# Mutational analysis of a nanobody designed against RsfS

A protein surface that mixes aromatic, aliphatic and charged side chains poses a problem of balance: a binder must cover the nonpolar groups without stranding polar ones away from water. This problem was examined for a 113-residue nanobody directed at the bacterial ribosomal silencing factor RsfS.

Target sequence: MPKQEPIKGEPGSLHALVLESLDEDQAQDIVSIELIGKSSIADYMVVASGRSTRQVASMAAKMAERVKKAGYDSPRVEGLPAADWVLVDTGDVVVHLFRPEVRHFYNLERMWGFGDDAPVSKAEA

Starting nanobody: QVQLQESGGGLVQAGGSLRLSCAASGNISSIIAVGWYRQAPGKEREFVAAIMLESYTSYADSVKGRFTISRDNAKNTVYLQMNSLKPEDTAVYYCASGDLDYWGQGTQVTVSS

All structures, and all judgments of whether binding rose or fell, were computed rather than measured. Each mutant was built on and compared with the reference, the best design up to that point. Mutations were always in the binder, and numbering ran sequentially along each chain instead of following an antibody scheme.

## p.Ser55Gly/p.Leu100Ile

Binder Ser55 in CDR2 and Leu100 in CDR3 had no assignable partners, because the starting design could not be placed reliably on the target. Engineered into that design, p.Ser55Gly/p.Leu100Ile was predicted to loosen binding. The mutant's placement was also uncertain, so contacts offered no explanation, and the starting design remained the reference.

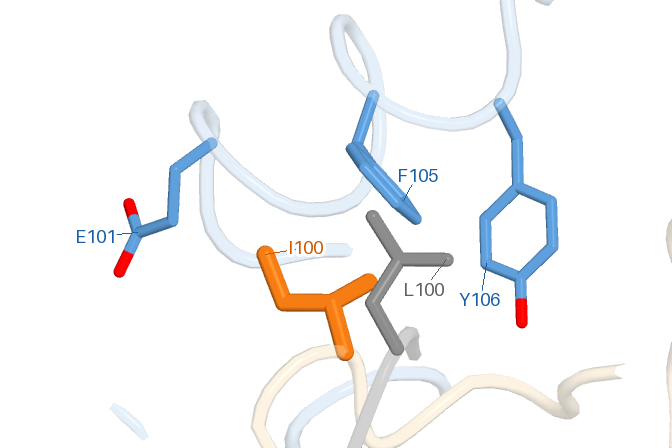
Position of p.Leu100Ile near target Glu101, Phe105 and Tyr106 in an overlay of the two binders, with the old side chain gray, the new one orange and target residues blue. In every panel, a dashed line is a polar contact in that particular model; the description keeps to bonds found in a majority of the models.

## p.Tyr56Phe/p.Ser58Asn

Binder Tyr56 and Ser58, both in CDR2, likewise lacked defined contacts. For variant p.Tyr56Phe/p.Ser58Asn, predicted affinity increased, and it became the reference.

A credible complex emerged, with Phe56 lying against target Ile41, Leu87, Val94, His96 and Trp112. Binder Asn58 hydrogen-bonded to target Ser39 and rested on Ile41 and Trp112. Removing the tyrosine hydroxyl plausibly suited this largely nonpolar patch, although either mutation could have supplied the gain.

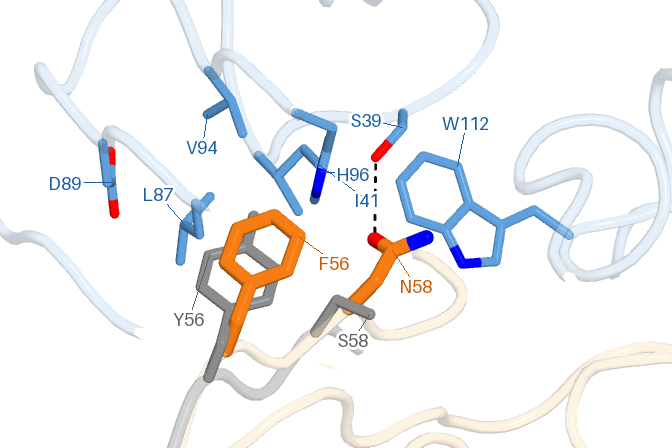
Mutations p.Tyr56Phe/p.Ser58Asn with target Ser39, Ile41, Leu87, Val94, His96 and Trp112.

## p.Leu53Gln/p.Phe56Ile/p.Thr57Ser

In CDR2, Leu53 lay against target Glu78, Trp85 and Leu87, while binder Phe56 covered its nonpolar patch and Thr57 grazed target Ile41. With p.Leu53Gln/p.Phe56Ile/p.Thr57Ser, modelled binding deteriorated sharply relative to the reference, which was kept. No dependable arrangement remained. Making position 53 polar while removing the ring at 56 may have dismantled the hydrophobic center of the interface.

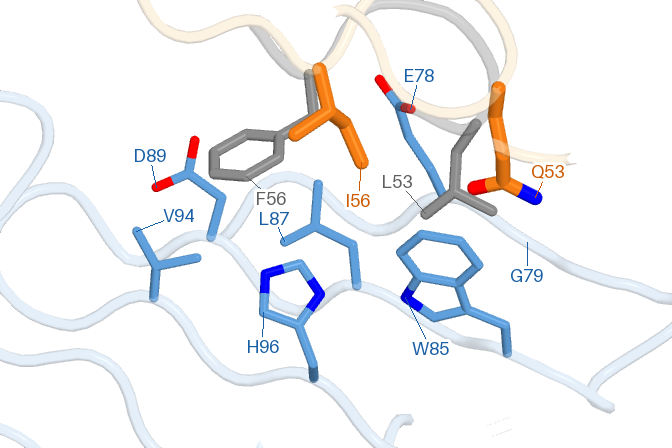
Mutations p.Leu53Gln/p.Phe56Ile overlaid on the reference pose, with target Glu78, Trp85, Leu87 and His96.

## p.Ser30Arg/p.Ile32Leu/p.Ala33Gly

In CDR1, Ser30 had no stable partner, whereas Ile32 and Ala33 both contacted target Trp85 and Tyr106. Once p.Ser30Arg/p.Ile32Leu/p.Ala33Gly was made, the predicted interaction was strengthened, and all three mutations were carried forward.

Binder Leu32 kept both aromatic partners and added a backbone hydrogen bond to target Tyr106, while Arg30 and Gly33 made only glancing contacts. The nanobody shifted, bringing its Phe47, Ala50 and Met52 against target Gly113, Trp112 and Leu108, respectively. The benefit may have come from this reseating more than from any one side chain.

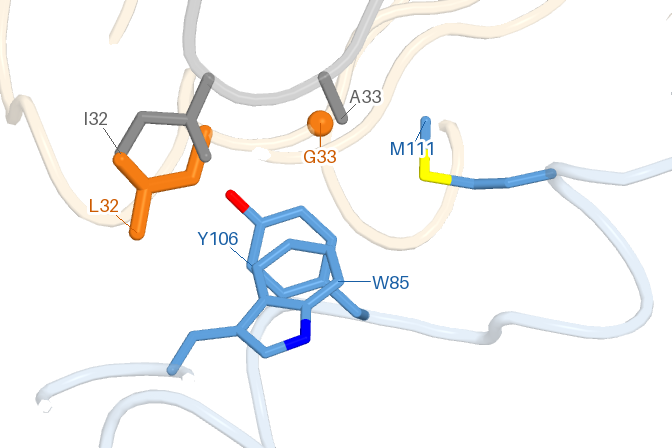
Mutations p.Ile32Leu/p.Ala33Gly with target Trp85, Tyr106 and Met111.

## p.Ser29Asp/p.Ser55Thr

Binder Ser29 in CDR1 made no lasting contact, and Ser55 hydrogen-bonded to target Glu78 through both side chain and backbone. Owing to p.Ser29Asp/p.Ser55Thr, the modelled complex weakened, and the pair was set aside.

Asp29 remained unengaged, and Thr55 kept the bonds to target Glu78 while adding one to Arg76. Binder Asn58, however, lost a hydrogen bond to the backbone of target Trp112, which may have outweighed the local gain.

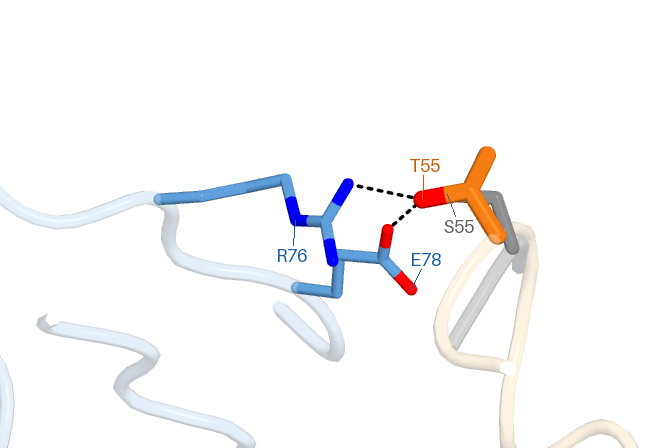
Mutation p.Ser55Thr with target Arg76 and Glu78.

## p.Arg30Phe/p.Ser97Tyr/p.Asp99Phe

Binder Arg30 brushed target Tyr106, and Ser97 in CDR3 brushed target Met111. Binder Asp99 paired backbones with target Phe105, lay against Asn107 and formed a salt bridge with Arg110. Introduced into the reference, p.Arg30Phe/p.Ser97Tyr/p.Asp99Phe was predicted to loosen binding greatly and was discarded. The mutant had no reliable placement, perhaps because the added rings crowded the loops where they approached the target.

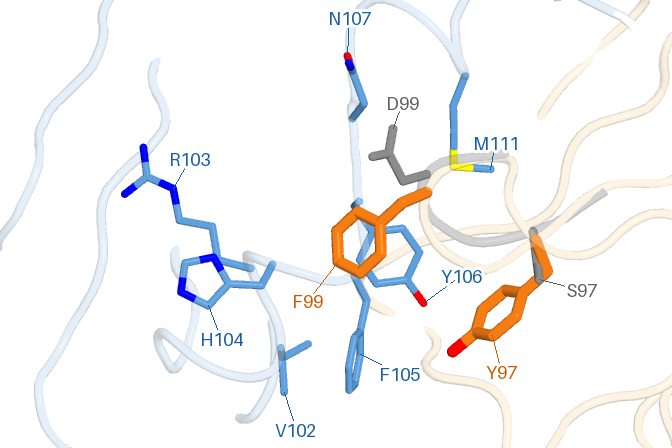
Mutations p.Ser97Tyr/p.Asp99Phe overlaid on the reference pose, with target Phe105, Tyr106, Asn107 and Met111.

## p.Ser29Asp/p.Met52Ala

Binder Ser29 still lacked a partner, while Met52 in CDR2 touched target Trp85, Leu108 and Trp112. Variant p.Ser29Asp/p.Met52Ala showed increased computed affinity and replaced the reference.

Ala52 retained both target tryptophans, and Asp29 made no steady contact. Elsewhere, binder Glu44 met target Ala118, binder Phe56 reached target Met45, and binder Asp99 gained a salt bridge to target Lys122. The shorter side chain at 52 may have let the surfaces settle together, although it was not tested alone.

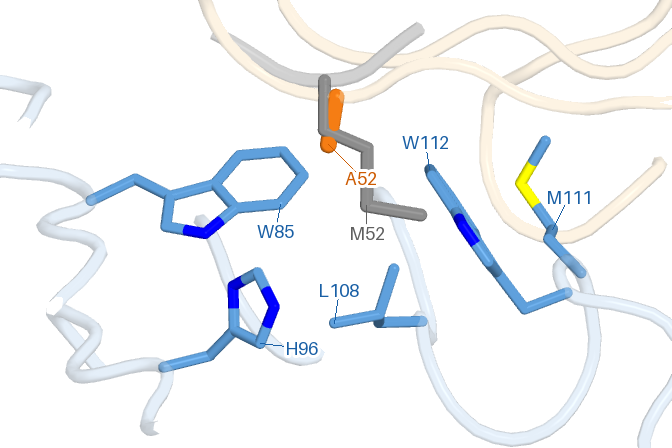
Mutation p.Met52Ala with target Trp85, Leu108 and Trp112.

## p.Asp99His/p.Leu100Phe/p.Asp101Glu

In CDR3, Asp99 bonded to target Phe105 and Asn107 and paired its charge with Arg110 and Lys122. Binder Leu100 rested on target Met111 and Pro119, and binder Asp101 also bridged to target Lys122. For p.Asp99His/p.Leu100Phe/p.Asp101Glu, predicted binding deteriorated severely, and the reference stood. No trustworthy complex was obtained. Extra bulk at three consecutive positions, perhaps compounded by the lost charge, may have unseated the loop.

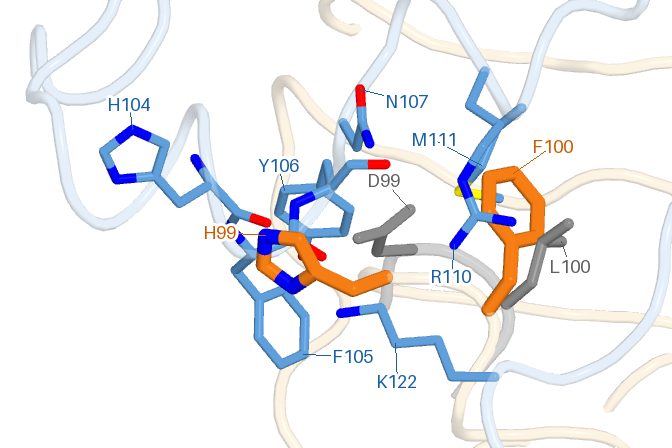
Mutations p.Asp99His/p.Leu100Phe overlaid on the reference pose, with target Phe105, Asn107, Arg110, Met111 and Lys122.

## p.Ser55Thr/p.Thr57Asn/p.Asp99Asn

Binder Ser55 now hydrogen-bonded to target Arg76 and Glu78, binder Thr57 skimmed target Ile41 and Trp112, and binder Asp99 held its salt bridges. Once p.Ser55Thr/p.Thr57Asn/p.Asp99Asn was made, the modelled interaction was undermined, and the mutant was dropped.

Thr55 kept target Glu78 but not Arg76, and Asn57 only grazed target Ile41. Asn99 still hydrogen-bonded to target Phe105, Asn107 and Arg110 but formed no salt bridges. Binder Glu44 and Trp103 lost their packing against target Ala118 and Pro119, and binder Asp101 lost its salt bridge, suggesting a looser hold on the target's C-terminal tail.

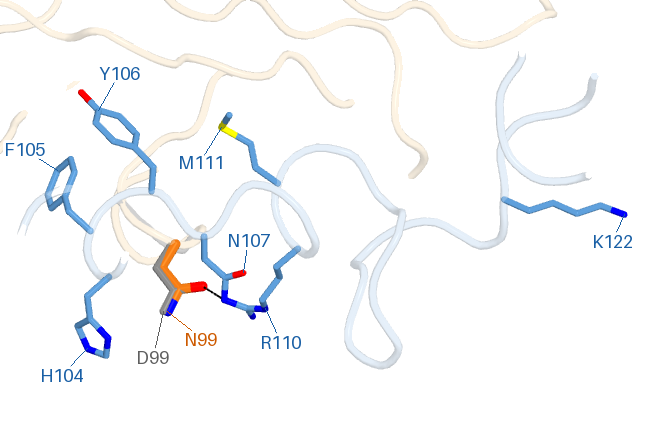
Mutation p.Asp99Asn with target Phe105, Asn107, Arg110 and Lys122.

## p.Ile28Thr/p.Ser55Thr/p.Asp99Asn

Binder Ile28 in CDR1 lightly touched target Tyr106, while binder Ser55 and Asp99 had the same polar partners as before. Owing to p.Ile28Thr/p.Ser55Thr/p.Asp99Asn, the complex was predicted to weaken, leaving the reference unchanged.

Thr28 had no stable partner, Thr55 bonded only to target Glu78, and Asn99 again made hydrogen bonds without salt bridges. Packing against target Ala118, Pro119 and Val120 disappeared. The recurring pattern suggested that the two shared mutations were costly in these backgrounds.

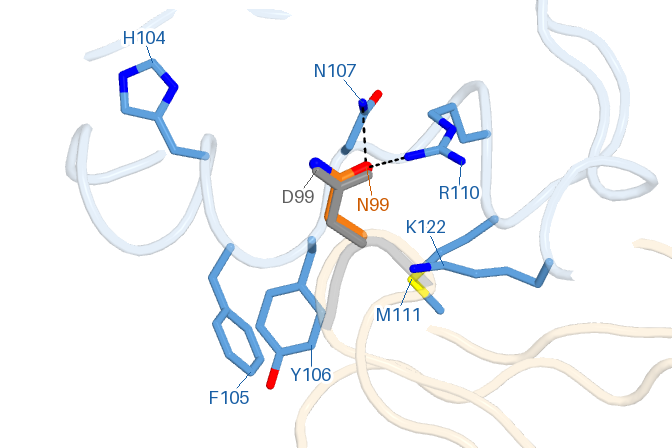
Mutation p.Asp99Asn beside target Phe105, Tyr106, Asn107, Arg110 and Lys122.

## p.Ile31Val/p.Thr57Asn

Binder Ile31 in CDR1 made marginal contact with target Tyr106, as did binder Thr57 with target Ile41 and Trp112. Built into the reference, p.Ile31Val/p.Thr57Asn loosened predicted binding and was not retained.

The new side chains kept those light contacts, leaving no local explanation. The cost may have been indirect: binder Asp99 lost its backbone bond to target Arg110, and binder Glu44 and Leu100 lost their packing against target Ala118 and Pro119.

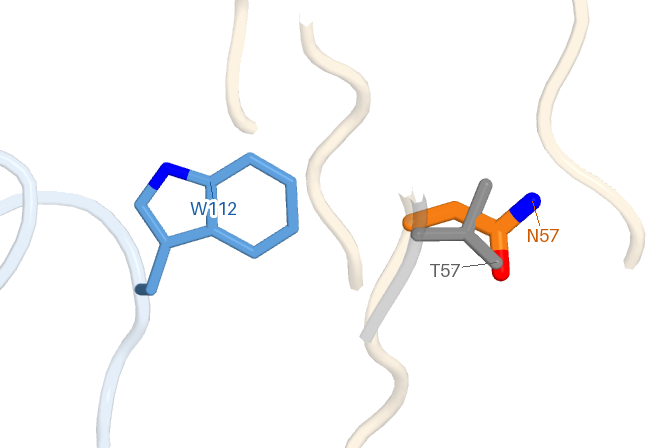
Mutation p.Thr57Asn with target Trp112.

## p.Gly33Pro/p.Thr57Ser/p.Gly98Ala

Binder Gly33 skirted target Trp85, Tyr106 and Met111, and Gly98 in CDR3 skirted target Phe105, Tyr106 and Met111. Binder Thr57 remained peripheral. In variant p.Gly33Pro/p.Thr57Ser/p.Gly98Ala, expected affinity fell far below that of the reference, which was kept. The nanobody could no longer be positioned with confidence. The glycines may have permitted a close approach, or backbone angles, unavailable to larger residues.

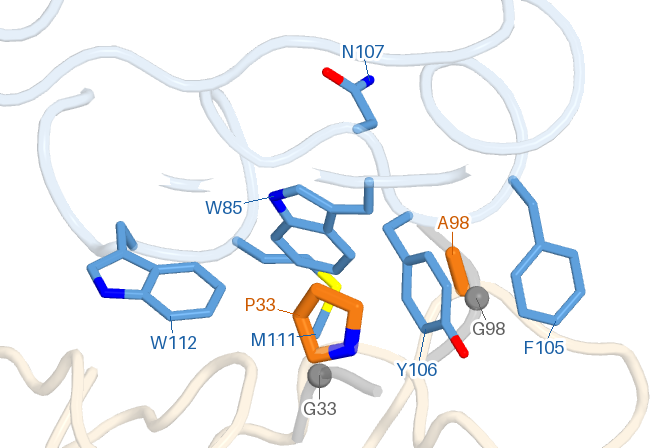
Mutations p.Gly33Pro/p.Gly98Ala overlaid on the reference pose, with target Trp85, Phe105, Tyr106 and Met111.

## p.Val34Ala/p.Leu53Tyr/p.Asp101Glu

Binder Val34 in CDR1 grazed target Met111, binder Leu53 covered target Glu78, Trp85 and Leu87, and binder Asp101 paired with target Lys122. With p.Val34Ala/p.Leu53Tyr/p.Asp101Glu, computed binding deteriorated markedly, and the mutant was rejected. No reliable contacts could be read. Tyrosine may have been too large at 53, although trimming Val34 or lengthening Asp101 could also have contributed.

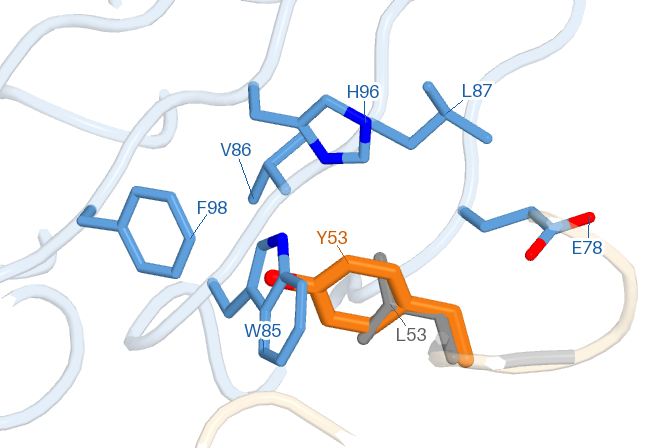
Mutation p.Leu53Tyr overlaid on the reference pose, with target Glu78, Trp85, Leu87 and His96.

## p.Ser55Thr/p.Ser97Asp/p.Asp99Asn

Binder Ser55 bonded to target Arg76 and Glu78, binder Ser97 brushed target Tyr106 and Met111, and binder Asp99 bridged to target Arg110 and Lys122. Once p.Ser55Thr/p.Ser97Asp/p.Asp99Asn was made, the predicted interaction was strengthened, and this mutant became the reference.

Thr55 kept both partners, and Asp97 only grazed target Phe105. Asn99 kept the backbone pairing with target Phe105, packed against that residue and bonded to the backbone of Asn107. Binder Asp29 now met target Val102 and Phe105, despite nearing the like charge of target Asp84. Binder Leu32, Glu54 and Phe56 lost packing against target Tyr106, Glu78 and Met45, respectively.

Thr55 and Asn99 had fared poorly together in other company, so Asp97 may have favored a loop arrangement that suited them. Those earlier mutants carried other changes, however, and its role was not isolated.

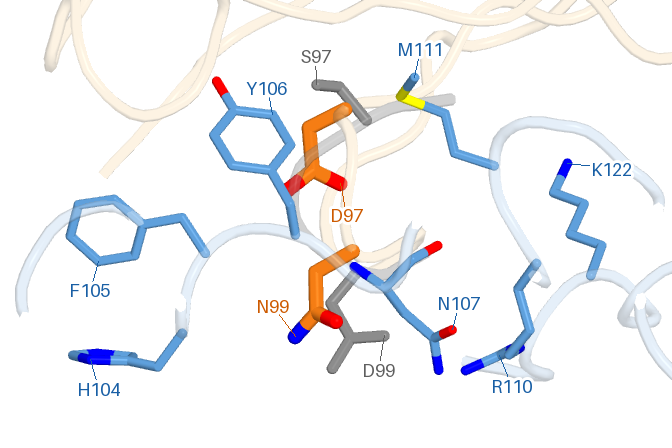
Mutations p.Ser97Asp/p.Asp99Asn with target Phe105, Tyr106, Asn107 and Arg110.

## p.Asn27Ile/p.Gly98Ser

Binder Asn27 in CDR1 just reached target Phe105, and binder Gly98 now paired backbones with target Asn107. Owing to p.Asn27Ile/p.Gly98Ser, the modelled complex weakened greatly, and neither mutation was kept. No convincing arrangement survived. Even a small side chain at 98 may have disturbed the backbone pairing, though an effect of Ile27 could not be excluded.

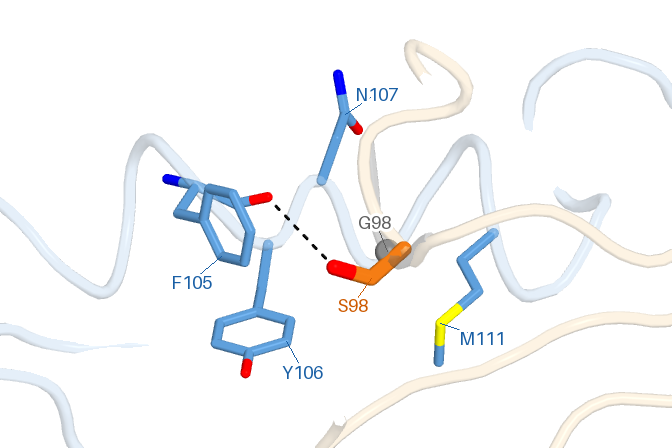
Mutation p.Gly98Ser with target Phe105, Tyr106, Asn107 and Met111.

## p.Gly33Gln/p.Gly98Tyr

Binder Gly33 and Gly98 made backbone hydrogen bonds to target Tyr106 and Asn107, respectively. Engineered into the reference, p.Gly33Gln/p.Gly98Tyr was predicted to loosen binding severely and was discarded.

Gln33 contacted target Trp85, Tyr106 and Met111 and hydrogen-bonded to Trp112, while binder Tyr98 lay against target Phe105 and Tyr106. Binder Leu32, Tyr37 and Phe47 also gained packing. Yet both backbone bonds vanished, and binder Asp29 left target Val102 and Phe105. Added side-chain contact apparently could not replace the close backbone fit.

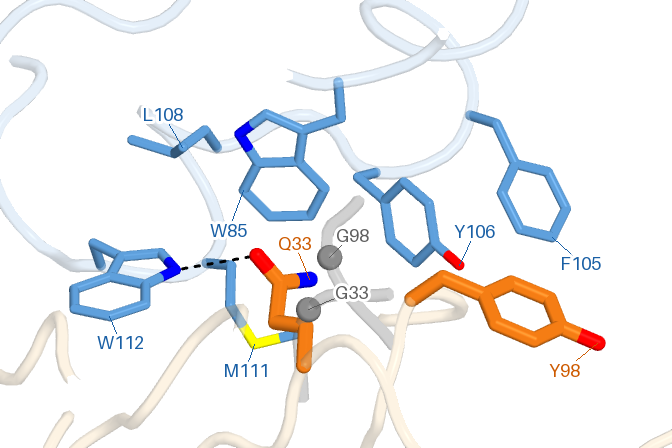
Mutations p.Gly33Gln/p.Gly98Tyr with target Trp85, Phe105, Tyr106, Met111 and Trp112.

## p.Leu53Gly/p.Asp97Ser/p.Leu100Tyr

Binder Leu53 lay across target Glu78, Gly79, Trp85 and Leu87. Binder Asp97 skimmed target Phe105, and binder Leu100 nestled against target Arg110, Met111 and Val120. For variant p.Leu53Gly/p.Asp97Ser/p.Leu100Tyr, predicted affinity decreased steeply, and the reference was retained. Placement became uncertain, possibly through lost packing at 53, crowding at 100 or a loop rearranged by the reversion at 97.

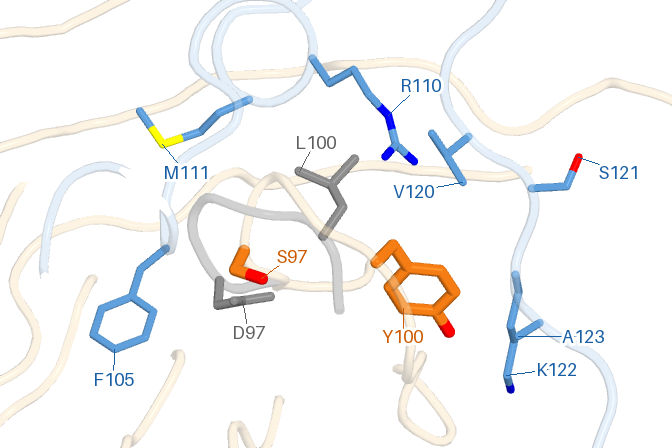
Mutations p.Asp97Ser/p.Leu100Tyr overlaid on the reference pose, with target Phe105, Arg110, Met111 and Val120.

## The resulting design and the preferences of the site

The best design carried p.Ser29Asp/p.Ser30Arg/p.Ile32Leu/p.Ala33Gly/p.Met52Ala/p.Ser55Thr/p.Tyr56Phe/p.Ser58Asn/p.Ser97Asp/p.Asp99Asn. It was predicted to bind far better than the starting nanobody, with moderate confidence in the modelled interface.

Final nanobody: QVQLQESGGGLVQAGGSLRLSCAASGNIDRILGVGWYRQAPGKEREFVAAIALETFTNYADSVKGRFTISRDNAKNTVYLQMNSLKPEDTAVYYCADGNLDYWGQGTQVTVSS

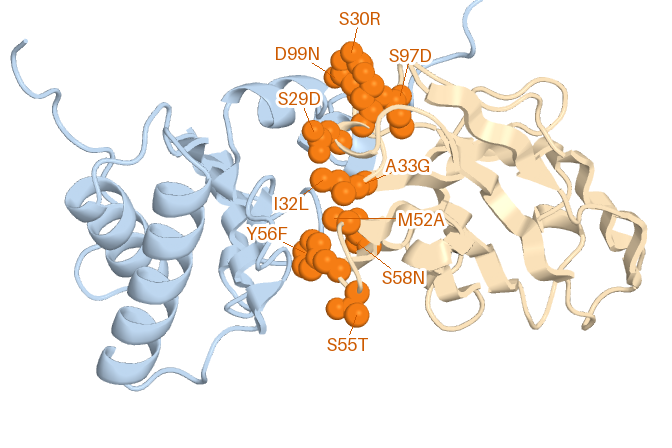
The whole final complex, with the target pale blue, the binder pale orange and side chains that differ from the start as orange spheres.

The predictions favored a closely fitted hydrophobic CDR2, with Leu53 over target Trp85 and Leu87, binder Phe56 among target Ile41, Leu87, Val94, His96 and Trp112, and a small alanine at 52 beside the target tryptophans. Polar side chains suited the rim, where binder Thr55 bonded to target Arg76 and Glu78 and binder Asn58 to the backbone of target Trp112.

Along target Phe105 to Asn107, the models favored backbone hydrogen bonds, supplied by binder residues 29 to 33, Gly98 and Asn99. Glycine was preferred at 33 and 98, and leucine at 100 against target Met111 and Val120. Binder Thr55 and Asn99 appeared in an improved design only alongside Asp97, so the three were best treated as a set.

The predictions disfavored mutants that replaced either glycine, exchanged binder Leu53 or Leu100, or put aromatic rings at positions 97 to 100. Because every mutant combined several mutations, these preferences remained inferences from recurring patterns.